# Tuning a nanobody against a peptidase

The target, a peptidase or one domain of it: MIKSFGHRALKRLYEQDDGSRLPQDMVPRIAAILAALDSAGSPQDLDRPSLRLHPLKGKRQGKWAVTVRANWRITFSMSDGNAFDVDFEDYH

The starting nanobody: EVQLAESGGGLVEPGGSLRLSCAASGRISDFNFMGWGRQAPGKQRELVATIIAGRGPMYVDSVKGRFTISRDNAKNTVYLQMNSLKPEDTAVYYCNALDLDSSDLGPNSWGQGTQVTVSS

Backbone model:
């Protein structure tokens, strides 16, 4: 399950099925990623070819990232089958 | 590469109905997401109806109660039933699909579109 969000528009999409606050061409993929996170038991459950799952380093160690498109990522941490601090970022 | 082909658009009077179809080259039961978006002249493309694996159909407020998305796995087709059409529904309608296990499906996997025009 997803337990917390760092991004209000992701939370709105997840809780209210309302993607109006996100880039509309990205909403289908964001929604699919959130659904996969909701059912994931570990970060490795998101190790899918199109997602390019990778761990983050440094101050963000313990977090993971998957690709939405171009430089845009969804980042998260996981513990005991739950996802935390799910965020949507432009990764430069 | 997954290919999507929309059909069923046309010219219809306000209050009328249309049924759009989206044929896919891949098996639709494998997709994490199937949906319909639309783009009116001078506006950004918006999603109007979606099916996400593990969730029910979802609709934007402007079409709720009027549009119904469905899929038929035997025919490998996704449908959009559009009832009580309004001039504001005039747009090119696009089908979209995602398969997270395919590196060939990107965020821009849309069909060529089918025109829907609602005018008196």
């Amino acid at each position: 399950m997803i337990k917390s969000f760092g991004h209000r528009a992701l939370k709105r999409l997840y809780e209210q099925d309302d993607g109006s606050r996100l880039p509309q061409d990205m909403v289908p993929r964001i929604a699919a990623i959130l659904a996969a996170l909701d059912s994931a038991g570990s970060p490795q459950d998101l190790d899918r070819p199109s997602l390019r799952l990778h761990p983050l380093k440094g101050k963000r160690q313990g977090k993971w990232a998957v690709t939405v498109r171009a430089n845009w990522r969804i980042t998260f941490s996981m513990s005991d089958g739950n996802a935390f601090d799910v965020d949507f970022e432009d990764y430069h | 590469e997954v290919q999507l082909a929309e059909s069923g658009g046309g010219l219809v009077e306000p209050g009328g109905s249309l049924r759009l179809s989206c044929a896919a080259s891949g098996r639709i039961s494998d997709f994490n997401f199937m949906g319909w978006g639309r783009q009116a002249p001078g506006k950004q493309r918006e999603l109007v109806a979606t099916i996400i694996a593990g969730r029910g159909p979802m609709y934007v407020d402007s079409v709720k109660g009027r549009f119904t998305i469905s899929r038929d796995n035997a025919k490998n087709t996704v449908y959009l039933q559009m009832n009580s059409l309004k001039p504001e529904d005039t747009a090119v309608y696009y089908c979209n699909a995602l398969d997270l296990d395919s590196s060939d499906l990107g965020p821009n996997s849309w069909g060529q579109g089918t025109q829907v025009t609602v005018s008196s």

The site spans a target helix carrying P28, R29, A31, A32 and A35, flanked by Y14 and D17, the R48–R52 stretch, and a strand bearing R69. Both chains are numbered sequentially, without an antibody numbering scheme. All structures and effects on binding are computed estimates, and none has been tested experimentally.

Initially, the nanobody's F33 (CDR1), L47 (framework) and N96 (CDR3) rest on target P28. In CDR2, I52 meets target A31, M58 lies against target D17, and R55 forms a salt bridge with D17 and a hydrogen bond to the target's Y14 backbone. CDR3 reaches target R29, R48, S50 and R69. Each mutant is built from and compared with the current lead, the best design so far.

## CDR3 and the target helix

Does A53G + L100W + S102K confer improved recognition of the target? No, predicted recognition worsens, and no reliable pose emerges. In the lead, binder L100 nestles against target A32 and L51 while its backbone hydrogen-bonds to S50. Tryptophan may be too bulky there, although A53 in CDR2 and S102 in CDR3, which only graze the target, change too. The starting design remains the current lead.

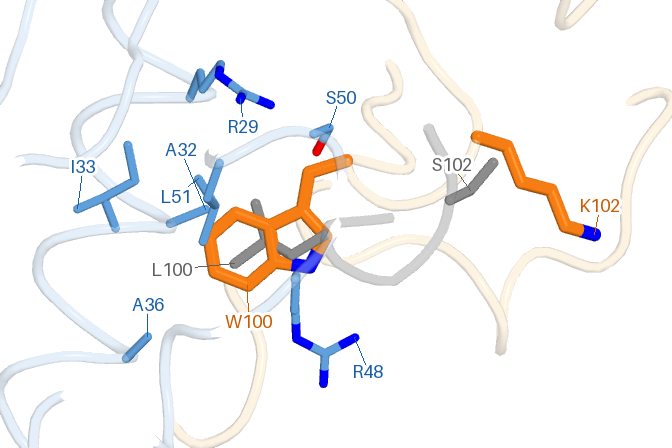
L100W and S102K near target A32, R48, S50 and L51, with old side chains gray, new ones orange and target residues blue. Each close-up shows one of several predicted models, with close polar atoms joined by dashes; the discussion ignores those that don't recur across predictions.

Is the effect of N96D + L100S + S103E on affinity positive, negative, or null? Negative, the prediction says, again without a dependable pose. Serine offers little of leucine's nonpolar surface, and D96 brings charge to a position that lay against target P28. Either could hurt; binder S103 only skims target P49 and S50.

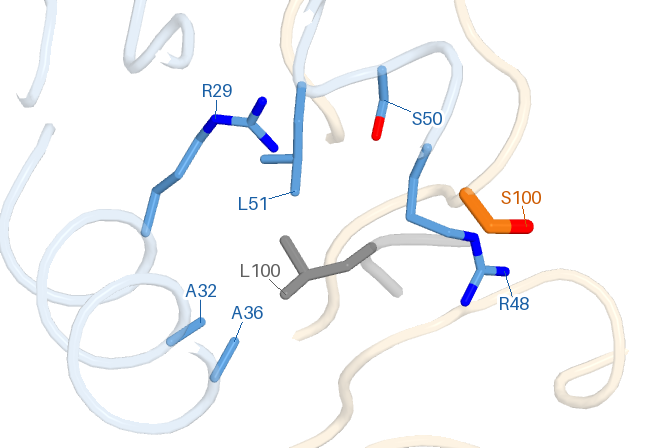
L100S beside target A32, S50 and L51.

What would you expect F33D + I52M + N96Y to do to binding strength? Probably weaken it: the model cannot place this mutant with confidence. Binder F33 and N96 both contact target P28, and I52 contacts A31. Replacing an aromatic ring with a carboxylate plausibly suits proline's nonpolar ring poorly, but no substitution is isolated.

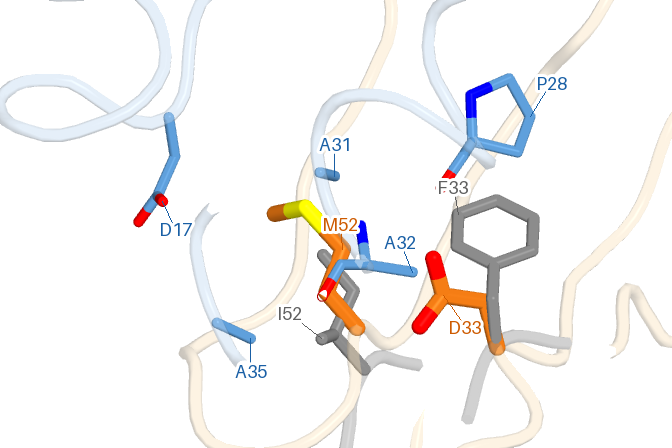
I52M and F33D near target P28, A31 and A32.

Does I52W + D101F + N108Q improve recognition? No, it is predicted to worsen, with no trustworthy pose. Phenylalanine cannot reproduce the salt bridge from binder D101 to target R48, and tryptophan may crowd target A31. Lengthening binder N108 could also disturb its hydrogen bond to target R69.

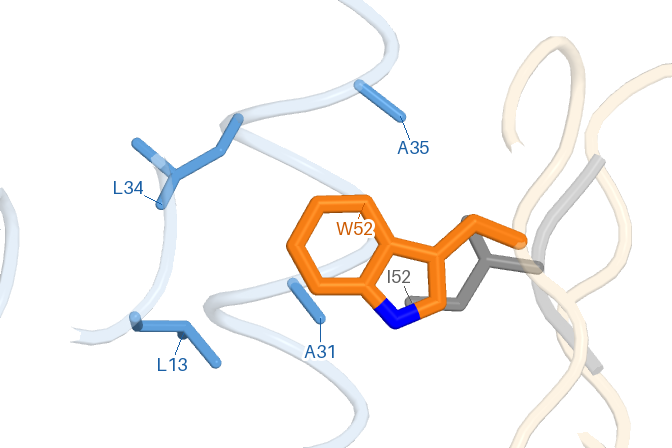
I52W beside target A31, L34 and A35.

## CDR1, CDR2 and the edges of the site

Is the effect of N32D + S102T + G106Y positive, negative, or null? Positive for predicted affinity, and this mutant becomes the current lead. Binder N32 only brushed target A32 and R48, whereas the negatively charged D32 forms a salt bridge with R48. That is the likeliest explanation, since T102 and Y106 in CDR3 make no lasting contact. Binder L100 also gains packing on target R29 and R48, while N96 and P107 lose theirs.

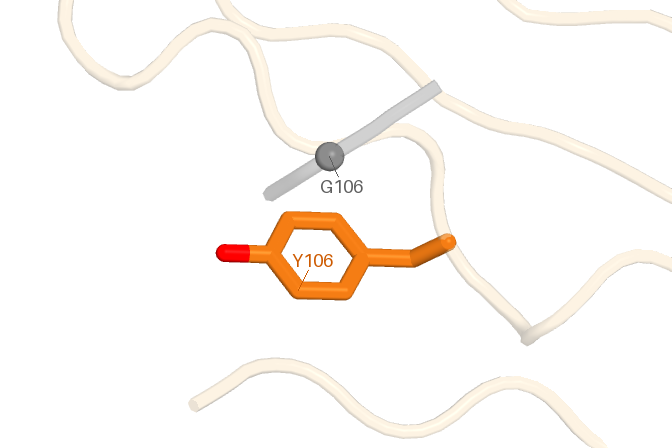
G106Y, with the old binder overlaid on the new pose and no target residue close enough to draw.

What, if anything, should M58K + D104E + Y106S do to binding? Probably nothing: predicted strength is about the same, and the lead is unchanged. Binder K58 lies against target D17 as methionine did, without forming a salt bridge. E104 reaches the target's R29, R52 and R69 only glancingly, and neither tyrosine nor serine at 106 holds a contact in these poses.

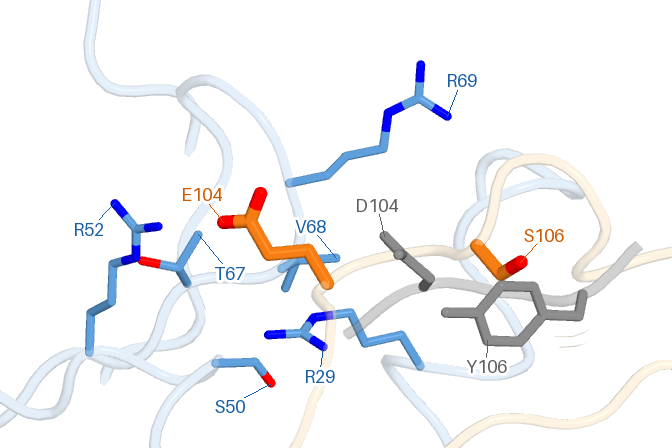
D104E and Y106S near target R29, R52 and R69, with the old binder overlaid on the new pose.

Does F33Y + R55W + L100Y confer better recognition? No, predicted recognition falls sharply, and the pose is uncertain. Tryptophan cannot supply the charge that pairs binder R55 with target D17. The tyrosines add a hydroxyl to the ring on target P28 and bulk to the snug site beside A32 and L51, so all three substitutions are suspects.

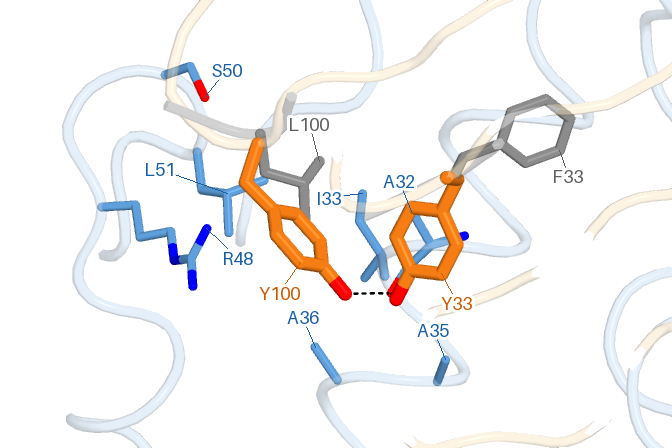
L100Y and F33Y near target A32, R48 and L51.

Would F33Y + L98I + D101L have a positive, negative, or null effect on affinity? Strongly negative in the model, which finds no convincing pose. Binder D101 paired with target R48 and packed against P49, and leucine cannot maintain the ionic link. Isoleucine also moves the branch point of the side chain lying on target R29, and F33Y may again contribute.

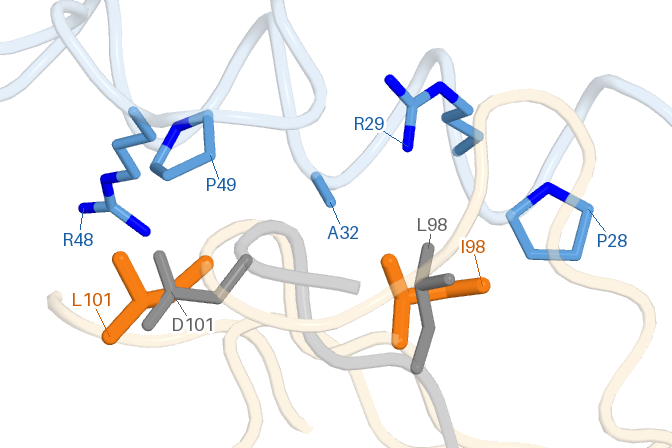
L98I and D101L near target R29, R48 and P49.

What do you expect from I52V + M58Q + L105A? Probably stronger binding, by the prediction, and this is now the current lead. Binder V52, though smaller than isoleucine, contacts target A35 as well as A31, suggesting a closer fit to the helix. Q58 stays against target D17. In CDR3, A105 lightly approaches target R29, V68 and R69, where leucine had no stable contact, and N96 regains target P28. Credit cannot be divided among the substitutions.

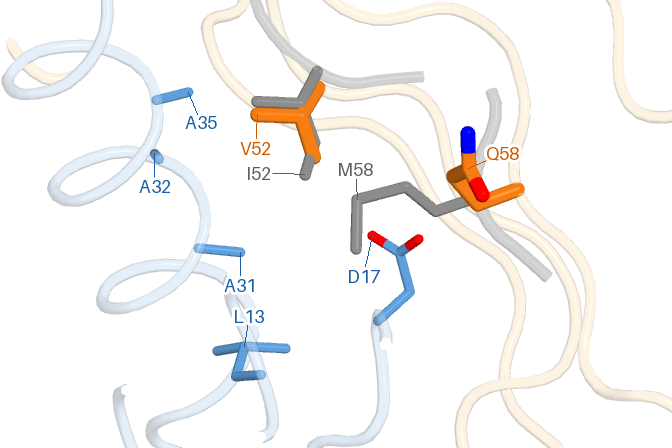
I52V and M58Q near target D17, A31 and A35.

Does F31L + D32N + A105L improve recognition of the target? No, modelled recognition is much worse. Neutral N32 forfeits the salt bridge to target R48, and binder D99 and L100 lose their own salt bridge and packing there. L105 gives up alanine's light contacts, while position 31 in CDR1 has no persistent contact either way. This reinforces the inference that an acid at binder position 32 helps, though two reversions occur together.

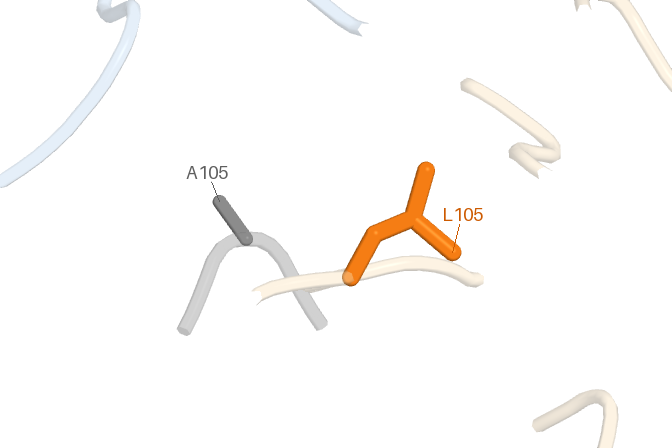
A105L, with the old binder overlaid on the new pose and no target residue within drawing range.

## CDR3 around the target's arginines, and CDR2

Is the effect of T102D + P107E + N108L on affinity positive, negative, or null? Strongly positive, as computed, and the mutant takes over as the current lead. None of the replaced residues still held a stable contact. Now binder L108 covers target P28, a good nonpolar match, while D102 and E107 merely graze target S50 and R69.

Binder A105 also gains a backbone hydrogen bond to target R29, and Y106 settles against that arginine. Removing proline may let the loop reseat, apparently outweighing the packing that binder F33, L47 and N96 lose on target A31, V27 and P28, respectively.

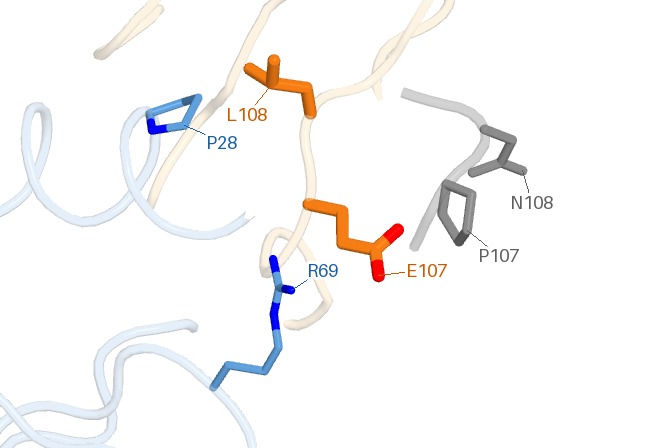
N108L and P107E near target P28 and R69, with the old binder overlaid on the new pose.

What would L98N + A105T + Y106L do to the strength of binding? Probably weaken it greatly, the model suggests. Binder T105 loses the backbone hydrogen bond to target R29. Y106 lay against target R29 and R69, whereas leucine keeps R29 but trades R69 for S50. N98 still meets target R29, with less nonpolar surface. An aromatic face stacks well with arginine, so tyrosine may matter now that it reaches the target.

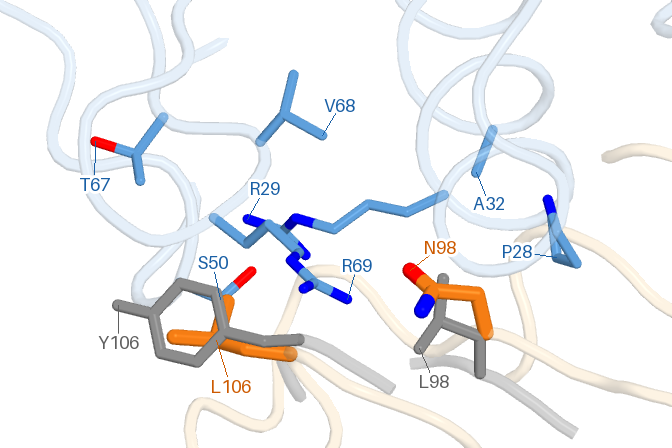
Y106L and L98N near target R29, S50 and R69.

Does D30G + V52A + Q58L confer improved recognition? No, predicted recognition drops steeply. Binder A52 scarcely reaches target A31, suggesting that alanine is too small. G30 removes a CDR1 acid that hovered near target R48, and L58 keeps the contact with target D17 but lacks a polar tip. Fresh packing by binder L47, R55 and S103 does not compensate.

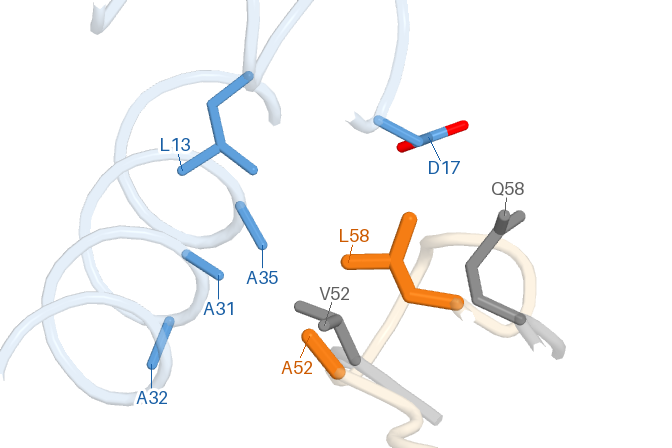
V52A and Q58L near target D17, A31 and A35.

Is L100Y + D101L + E107P positive, negative, or null for affinity? Markedly negative in the prediction, with no reliable pose. It replaces both the leucine against target A32 and L51 and the acid paired with R48. Proline also returns to binder position 107, possibly restricting the loop.

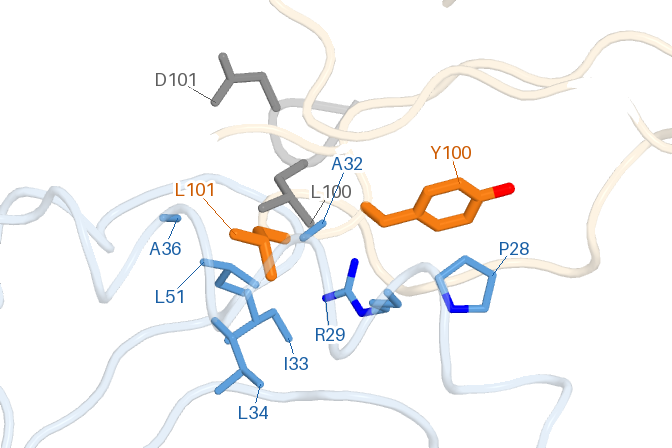
L100Y and D101L near target R29, A32 and L51, with the mutant overlaid on the earlier design's pose.

How would you expect S103D + D104E + Y106R to affect binding? Probably weaken it substantially, according to the model. Binder D103 turns a faint contact into packing on target P49 and a salt bridge with R52, while E104 holds no contact. However, R106 replaces the aromatic packing with positive charge close to target R29 and R52. Repulsion plausibly outweighs the new salt bridge.

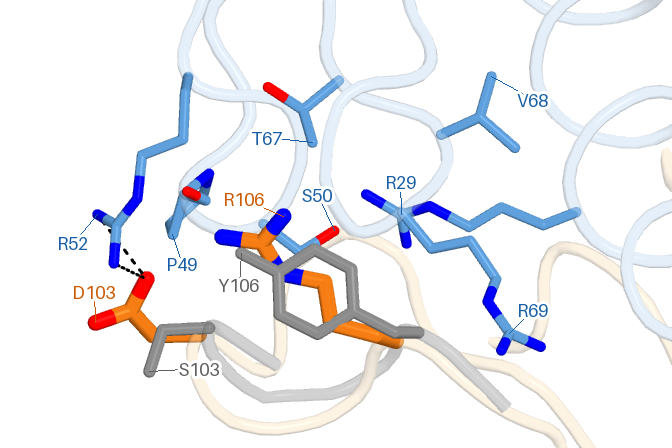
Y106R and S103D near target R29, P49, R52 and R69.

Does V52D + D101G + Y106M improve recognition? No, computed recognition is far poorer, and no pose is credible. The mutant puts charge where binder V52 met nonpolar target A31, deletes the acid paired with target R48, and removes the ring against R29 and R69. Any of these could be responsible.

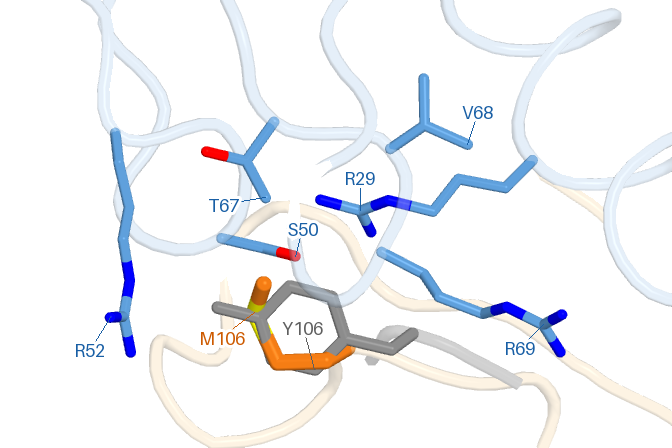
Y106M near target R29, R52 and R69.

## The interface as a whole

The best design is the lead produced by T102D + P107E + N108L. It differs from the start by N32D + I52V + M58Q + S102D + L105A + G106Y + P107E + N108L, has a confidently modelled interface, and is predicted to bind far better.

Its sequence is: EVQLAESGGGLVEPGGSLRLSCAASGRISDFDFMGWGRQAPGKQRELVATIVAGRGPQYVDSVKGRFTISRDNAKNTVYLQMNSLKPEDTAVYYCNALDLDDSDAYELSWGQGTQVTVSS

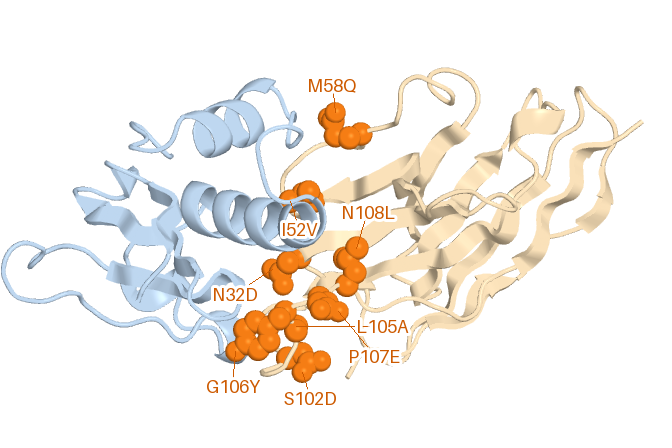
The whole final complex, with the target pale blue, the binder pale orange and side chains that differ from the start as orange spheres.

Because substitutions come in groups, preferences at single positions are inferences. The predictions favor acids at binder positions 32 and 101 to pair with target R48, and R55 to engage target D17 and the Y14 backbone. They favor nonpolar side chains of fitting size: F33 and L108 on target P28, V52 on A31, L98 on R29, and L100 against A32 and L51, with its backbone bonded to S50.

Near target R29 and R69, the models prefer a small residue at binder 105, tyrosine at 106, and the proline-free loop with E107. Position 58 appears more tolerant, keeping its contact with target D17 as methionine, lysine, glutamine or leucine. The predictions argue against aromatics or serine at 100, removing the acids at 32 or 101, alanine, tryptophan or aspartate at 52, and positive charge at 106 among the target's arginines.